Side-chain swaps in a minibinder against an anti-sigma regulatory factor

The target is the anti-sigma regulatory factor (Ser/Thr protein kinase) of Streptomyces misionensis.

Target sequence: MESAAVIAPVLREIPMDLPADPSAARLARIQARTVLTRLGWPGDQHLAIDILHALVDNAIEHGLTQEADGQCITACLSVTEAHELLIDVRDPAPSFPQFEEAKAGQLGRGLWDVVRQGAELTWFVTPNFTGKTVRAIVRAERERVGL

Starting binder sequence: HPLTEEEKAAVNALYLRAIRLLRRAYEQLQRAIRAARGETGDSPADIPEFFRRFDRYLREGKALAARIARLLERSSLRQLRYNIRRLLRLAAEQ

Folding the sequences together gives this model.
């Protein structure tokens, strides 16, 4: 299955810095409602928040390293010209060797639920080589108007 | 053609080695820039050494990434192929 998706240019993005501890997902949920409203996301906000939560939990559980103190997790919500919501979570682990297994539910149901809910999921190394971003792509339901 | 779990682990180890080299290159470049701006305690006299380390790490990291890209050229590991190609693009931008 897939390589990284091709996305349209980003129109707007809003980052969130999160603690590298178990409170991170709850803090992300609290901020996300305001962020999605500021982005003008016309899609399901509850769905987007659930996906963000799953990606943050993944980063906390699997994306932290033993190499450095002061690790942090960064989430970013972005909207593209093609009405896509990008849900990005950056963590300090620069690879994801069990990515396909996680999508299949072999490491718990977190990322499996993201894919089951219709989001496209990918990951890529950060530009400074110190970590990775895990990205979920959610498309607005343009075809809802028909039928 | 799928890789065994052992082969996937070996390829991931090579990938992490390439990332460590490229991260070291990035860090030496940033160290040289910050020293030139007077933003750290590093002496400007050390800047040529930072660039020598940068060049060496960058060259080694690019060579390893190119070898991994050839190794994976016909594999089914599409996400890993994407990321190895991304390493090469990022390295070329340094």
């Amino acid at each position: 299955m897939e390589s990284a998706a091709v996305i349209a240019p980003v129109l707007r993005e809003i980052p969130m810095d999160l603690p590298a501890d178990p409170s991170a997902a709850r803090l992300a949920r609290i901020q996300a409602r305001t962020v999605l409203t500021r982005l003008g996301w016309p899609g399901d906000q509850h769905l987007a928040i659930d996906i963000l939560h799953a990606l943050v939990d993944n980063a906390i559980e699997h994306g932290l390293t033993q190499e450095a103190d002061g690790q942090c997790i960064t989430a970013c919500l972005s909207v593209t010209e093609a009405h896509e919501l990008l849900i990005d979570v950056r963590d300090p682990a620069p690879s994801f060797p069990q990515f396909e297994e996680a999508k299949a539910g072999q490491l718990g149901r977190g990322l499996w639920d993201v894919v089951r809910q219709g989001a496209e999921l990918t990951w890529f190394v950060t530009p400074n080589f110190t970590g990775k971003t895990v990205r979920a792509i959610v498309r607005a339901e343009r075809e809802r108007v028909g039928l | 053609h799928p890789l065994t779990e052992e082969e996937k682990a070996a390829v991931n180890a090579l990938y992490l080695r390439a990332i460590r080299l490229l991260r070291r290159a990035y860090e030496q470049l940033q160290r040289a820039i910050r020293a030139a701006r007077g933003e750290t305690g590093d002496s400007p006299a050390d800047i040529p050494e930072f660039f020598r380390r940068f060049d060496r790490y960058l060259r080694e990291g690019k060579a390893l990434a190119a070898r991994i890209a050839r190794l994976l050229e016909r594999s089914s590991l599409r996400q890993l192929r994407y990321n190895i190609r991304r390493l090469l693009r990022l390295a070329a931008e340094q």

All structures here are predictions, and each effect is computed from the modelled interface rather than measured.

The first variant puts L87E into the starting design, the initial baseline. L87, on the binder's third helix, rests against target V125 and F129. By the model, the variant is far less likely to bind. It cannot be placed reliably on the target, plausibly because a carboxylate is costly to bury against two nonpolar side chains.

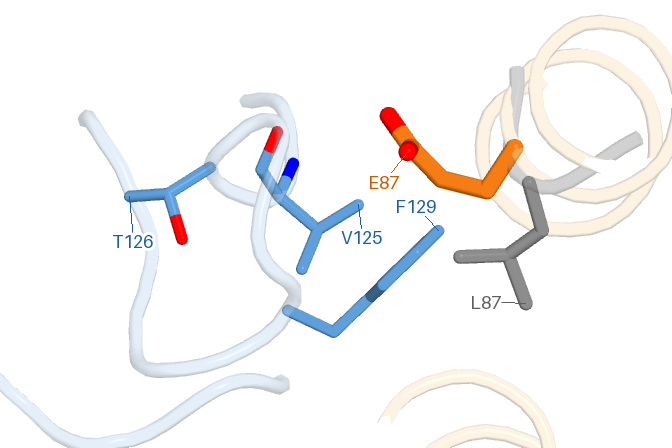
L87E beside target V125, T126 and F129, with the old side chain in gray, the new one in orange and target residues in blue. These views use one predicted model apiece and draw its polar contacts as dashes; the description keeps to bonds found in a majority of the models.

N12D changes a first-helix asparagine that hydrogen-bonds to target S95 and lies against P97. The predicted chance of binding stays about level, and the swap is not kept. Aspartate makes both of the same contacts, so its similar shape appears to be enough.

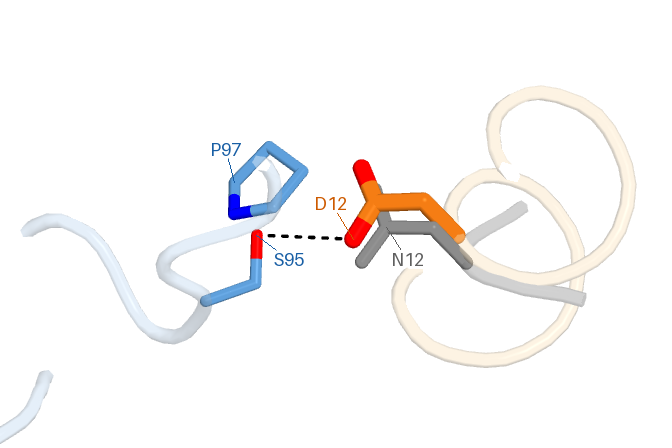
N12D with target S95 and P97.

N83L alters the third helix, where N83 hydrogen-bonds to the target backbone at W123 and V125 and touches W123 and F124. Binding becomes much less likely in the model. The binder shifts, leucine settles against target V125 and F129, and binder Q79 loses its contacts with target F99 and T122. A leucine side chain cannot hydrogen-bond to the strand, which probably removes an anchor for the helix.

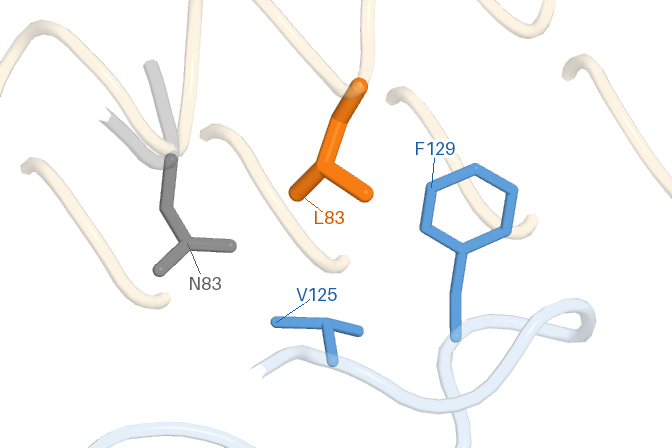
N83L with target V125 and F129, the old binder superimposed on the new pose.

L87Y puts an aromatic ring in place of the leucine facing target V125 and F129. The model rates this variant far less likely to bind and finds no dependable pose. With glutamate faring similarly, the site seems to need a nonpolar side chain of modest size.

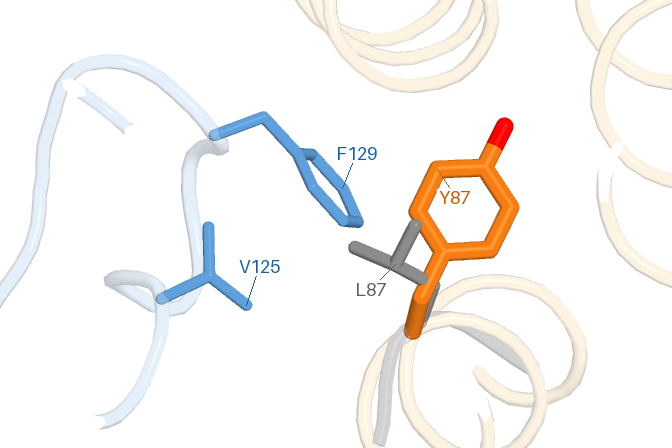
L87Y with target V125 and F129.

Y82M replaces a third-helix tyrosine that only grazes target W123 and F124. Predicted binding is about as likely as before, so tyrosine stays. Methionine reaches target A4, while binder Q79 loses its hydrogen bond to the target W123 backbone; the two changes may offset each other.

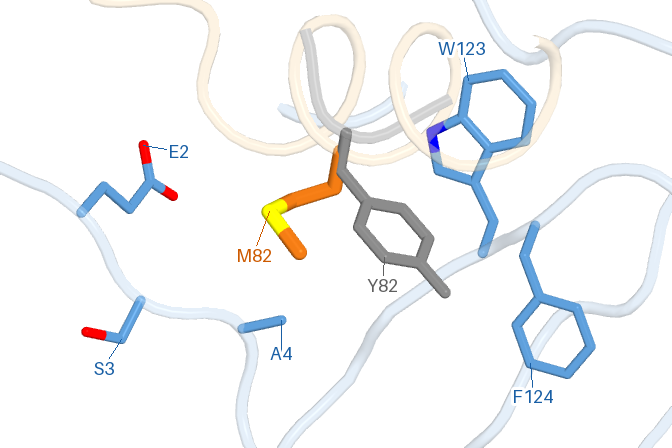
Y82M with target E2, S3, A4, W123 and F124.

Farther along that helix, L90I reshapes a leucine lying against target P127 and F129. The model sees little difference, and the baseline stands. Isoleucine retains only the F129 contact, suggesting that contact with P127 is dispensable.

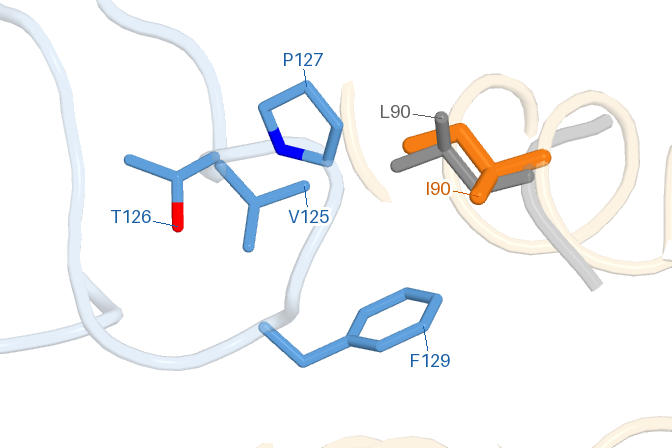
L90I with target V125, T126, P127 and F129.

L16K adds a charge to the first helix, where L16 just brushes target P94 and S95. This variant is less likely to bind, by the model. Lysine scarcely reaches S95, and binder N12 loses its hydrogen bond to that serine. The charge may disturb the edge of the interface without finding a partner.

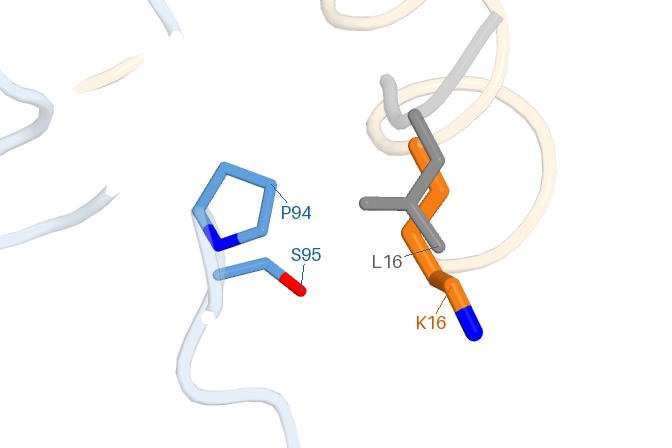
L16K with target P94 and S95.

N83T returns to the asparagine bonded to the target backbone at W123 and V125. The modelled likelihood of binding falls. Threonine keeps the bond to W123 but not V125, and binder R86 also loses hold of V125. Preserving part of the network may explain why it costs less than leucine.

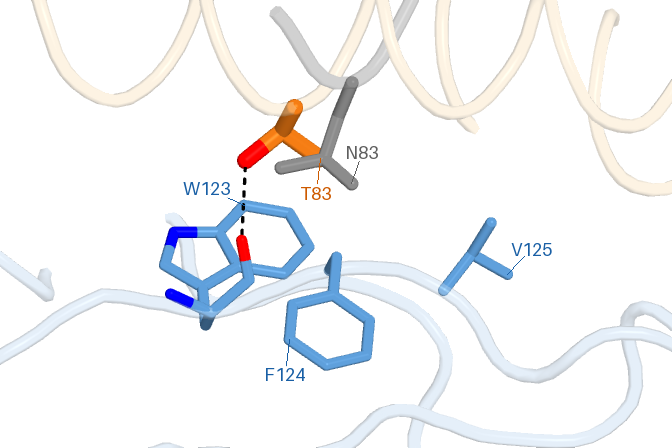
N83T with target W123, F124 and V125.

L90Y enlarges the side chain over target P127 and F129. The variant comes out less likely to bind in the prediction. Tyrosine keeps both contacts and adds target V125 and T126, but binder R86 loses its packing and backbone hydrogen bond at V125. The ring seems to gain surface at its neighbor's expense.

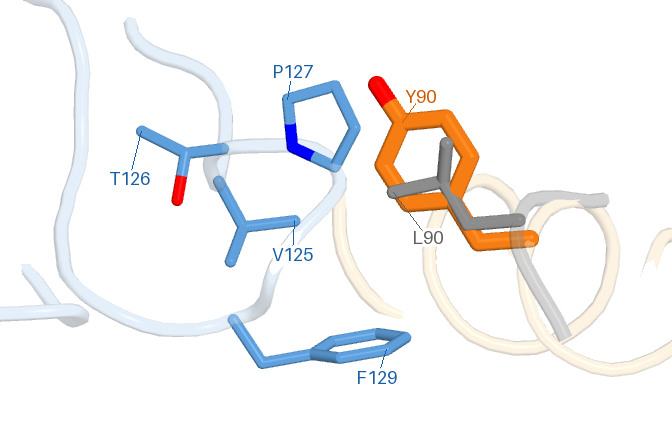
L90Y with target V125, T126, P127 and F129.

R78M replaces a third-helix arginine that forms a salt bridge with target E2. The computed prospect of binding is essentially unchanged, and arginine remains. Methionine hardly meets E2, so the salt bridge probably contributes little.

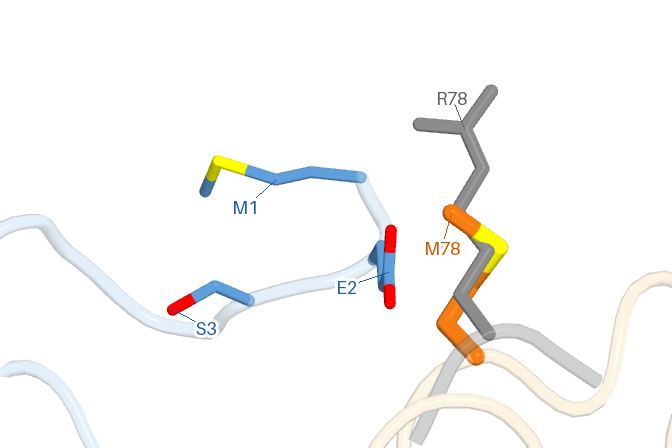
R78M with target M1, E2 and S3.

L22R swaps a first-helix leucine that sits against target F129. By the model, binding is now much less likely. No reliable pose emerges. A likely cause is the long, charged side chain intruding on the nonpolar cluster around F129.

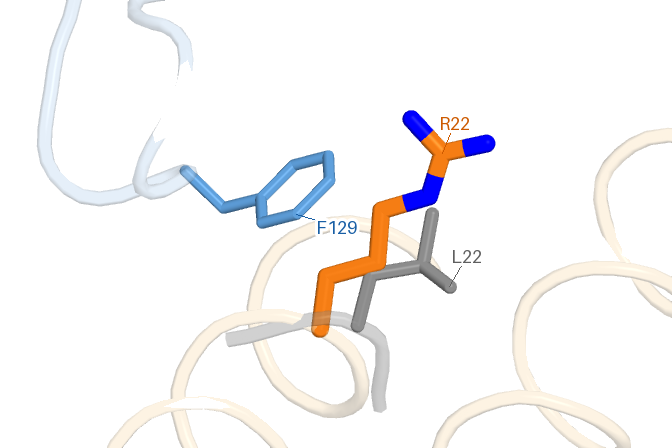
L22R with target F129, the variant superimposed on the baseline's pose.

R86W changes a third-helix arginine that lies along target F124 and V125 and hydrogen-bonds to the V125 backbone. The model finds this variant more likely to bind, and it becomes the baseline. Tryptophan keeps the F124 contact and the hydrogen bond. Nearby, binder N83 trades its V125 bond for another to target W123, and binder L87 loses contact with V125. The indole may suit this spot because it combines a hydrogen-bond donor with a rigid aromatic face for F124.

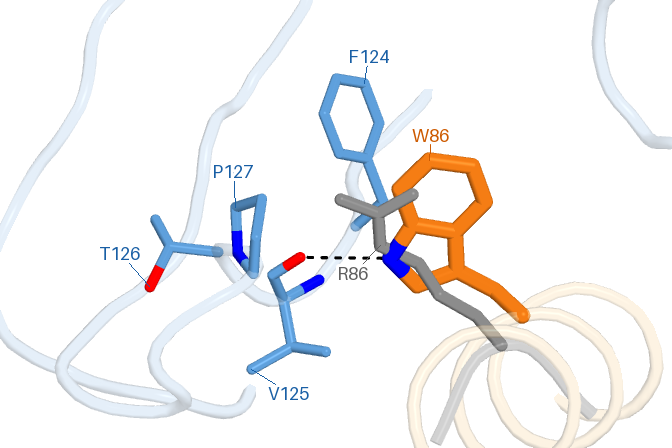
R86W with target F124, V125, T126 and P127.

On the R86W baseline, Q79D alters a third-helix glutamine that touches target F99, T122 and W123, hydrogen-bonding to T122 and the W123 backbone. The predicted chance of binding drops sharply. Aspartate still touches F99 and forms a salt bridge with target K103, but it sits near the like charge of E100. Both glutamine hydrogen bonds disappear, as does binder N83's new bond to W123. Shorter reach and repulsion probably outweigh the salt bridge.

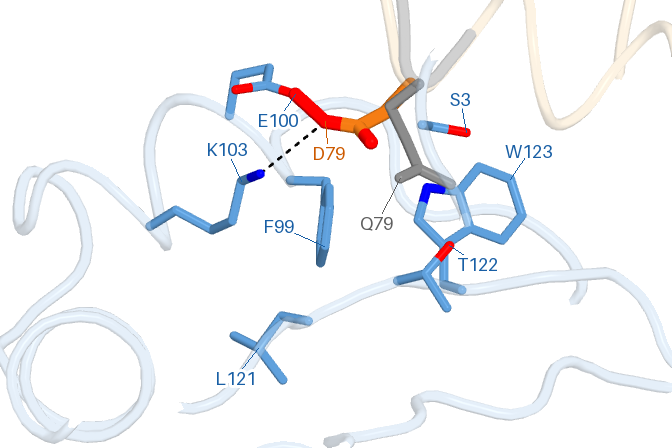
Q79D with target residues including F99, E100, K103, T122 and W123.

N12L replaces an asparagine that, in this baseline, simply rests on target P97. Binding is about equally likely by the model, and the swap is not carried forward. Leucine also meets P97, while binder N83 loses a hydrogen bond to target W123. Position 12 appears tolerant of both acidic and nonpolar replacements.

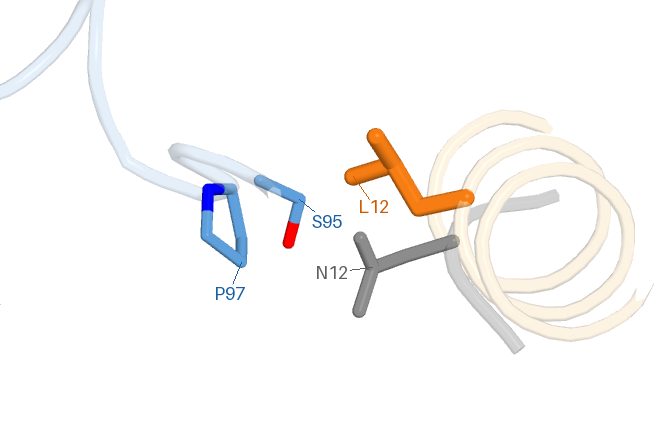
N12L with target S95 and P97.

Y82H changes the tyrosine that now leans on target A4. The model makes this variant far less likely to bind. Histidine only skims target A4, T122 and W123. A smaller, more polar ring may cover this surface less well than tyrosine or methionine, but the contacts do not explain so large a drop.

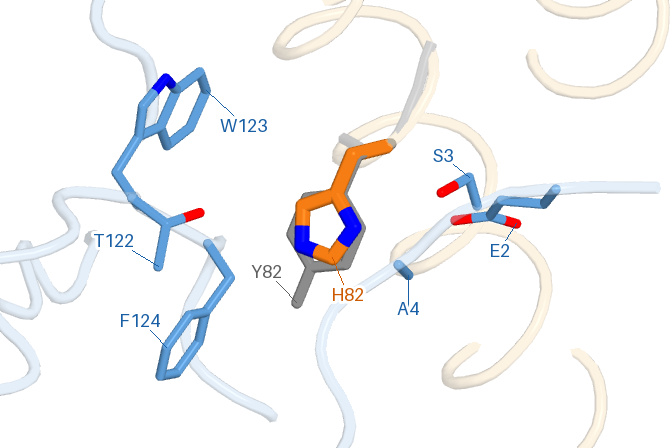
Y82H with target residues including A4, T122, W123 and F124.

Y15L trims a first-helix tyrosine that touches target S95 and W123. Binding is more likely, by the model, and the swap joins R86W in the baseline. Leucine keeps only the W123 contact, while target F129 gains a contact with binder Q94 and loses one with binder I19. A compact nonpolar side chain may fit better against W123, though the contacts leave the cause uncertain.

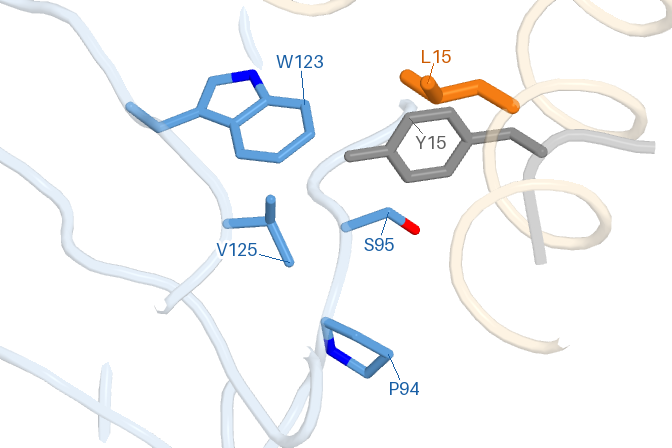
Y15L with target P94, S95, W123 and V125.

The best design overall is Y15L/R86W. The model is confident in its interface and rates it far more likely to bind than the starting design.

Final binder sequence: HPLTEEEKAAVNALLLRAIRLLRRAYEQLQRAIRAARGETGDSPADIPEFFRRFDRYLREGKALAARIARLLERSSLRQLRYNIRWLLRLAAEQ

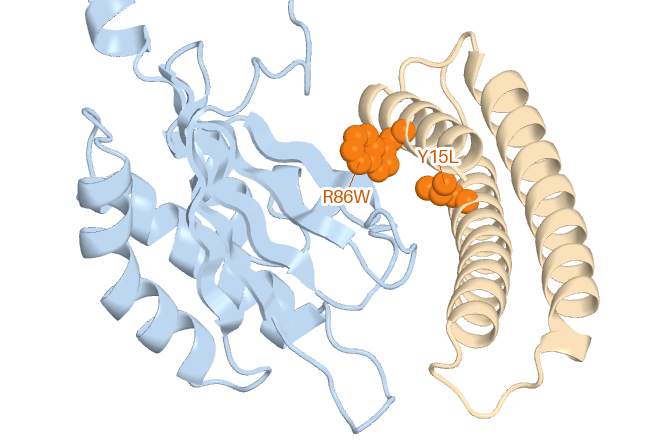
The final complex, with the target in pale blue, the binder in pale orange and the Y15L and R86W side chains as orange spheres.

The predictions favor a binder that hydrogen-bonds along the target strand from T122 to V125. Glutamine at binder position 79, asparagine at 83 and tryptophan at 86 supply those bonds. Nonpolar packing supports them, with binder W86 on target F124, binder L15 on target W123, and tyrosine at binder position 82, where methionine is also tolerated in the starting design.

They also favor a nonpolar cluster around target F129, with leucine at binder positions 22 and 87 and leucine or isoleucine at 90. Binder positions 12 and 78 look permissive. The swaps to avoid, by the model, are those that bring charge or extra bulk into that cluster, remove the amides at 79 or 83, or place histidine at 82 or lysine at 16.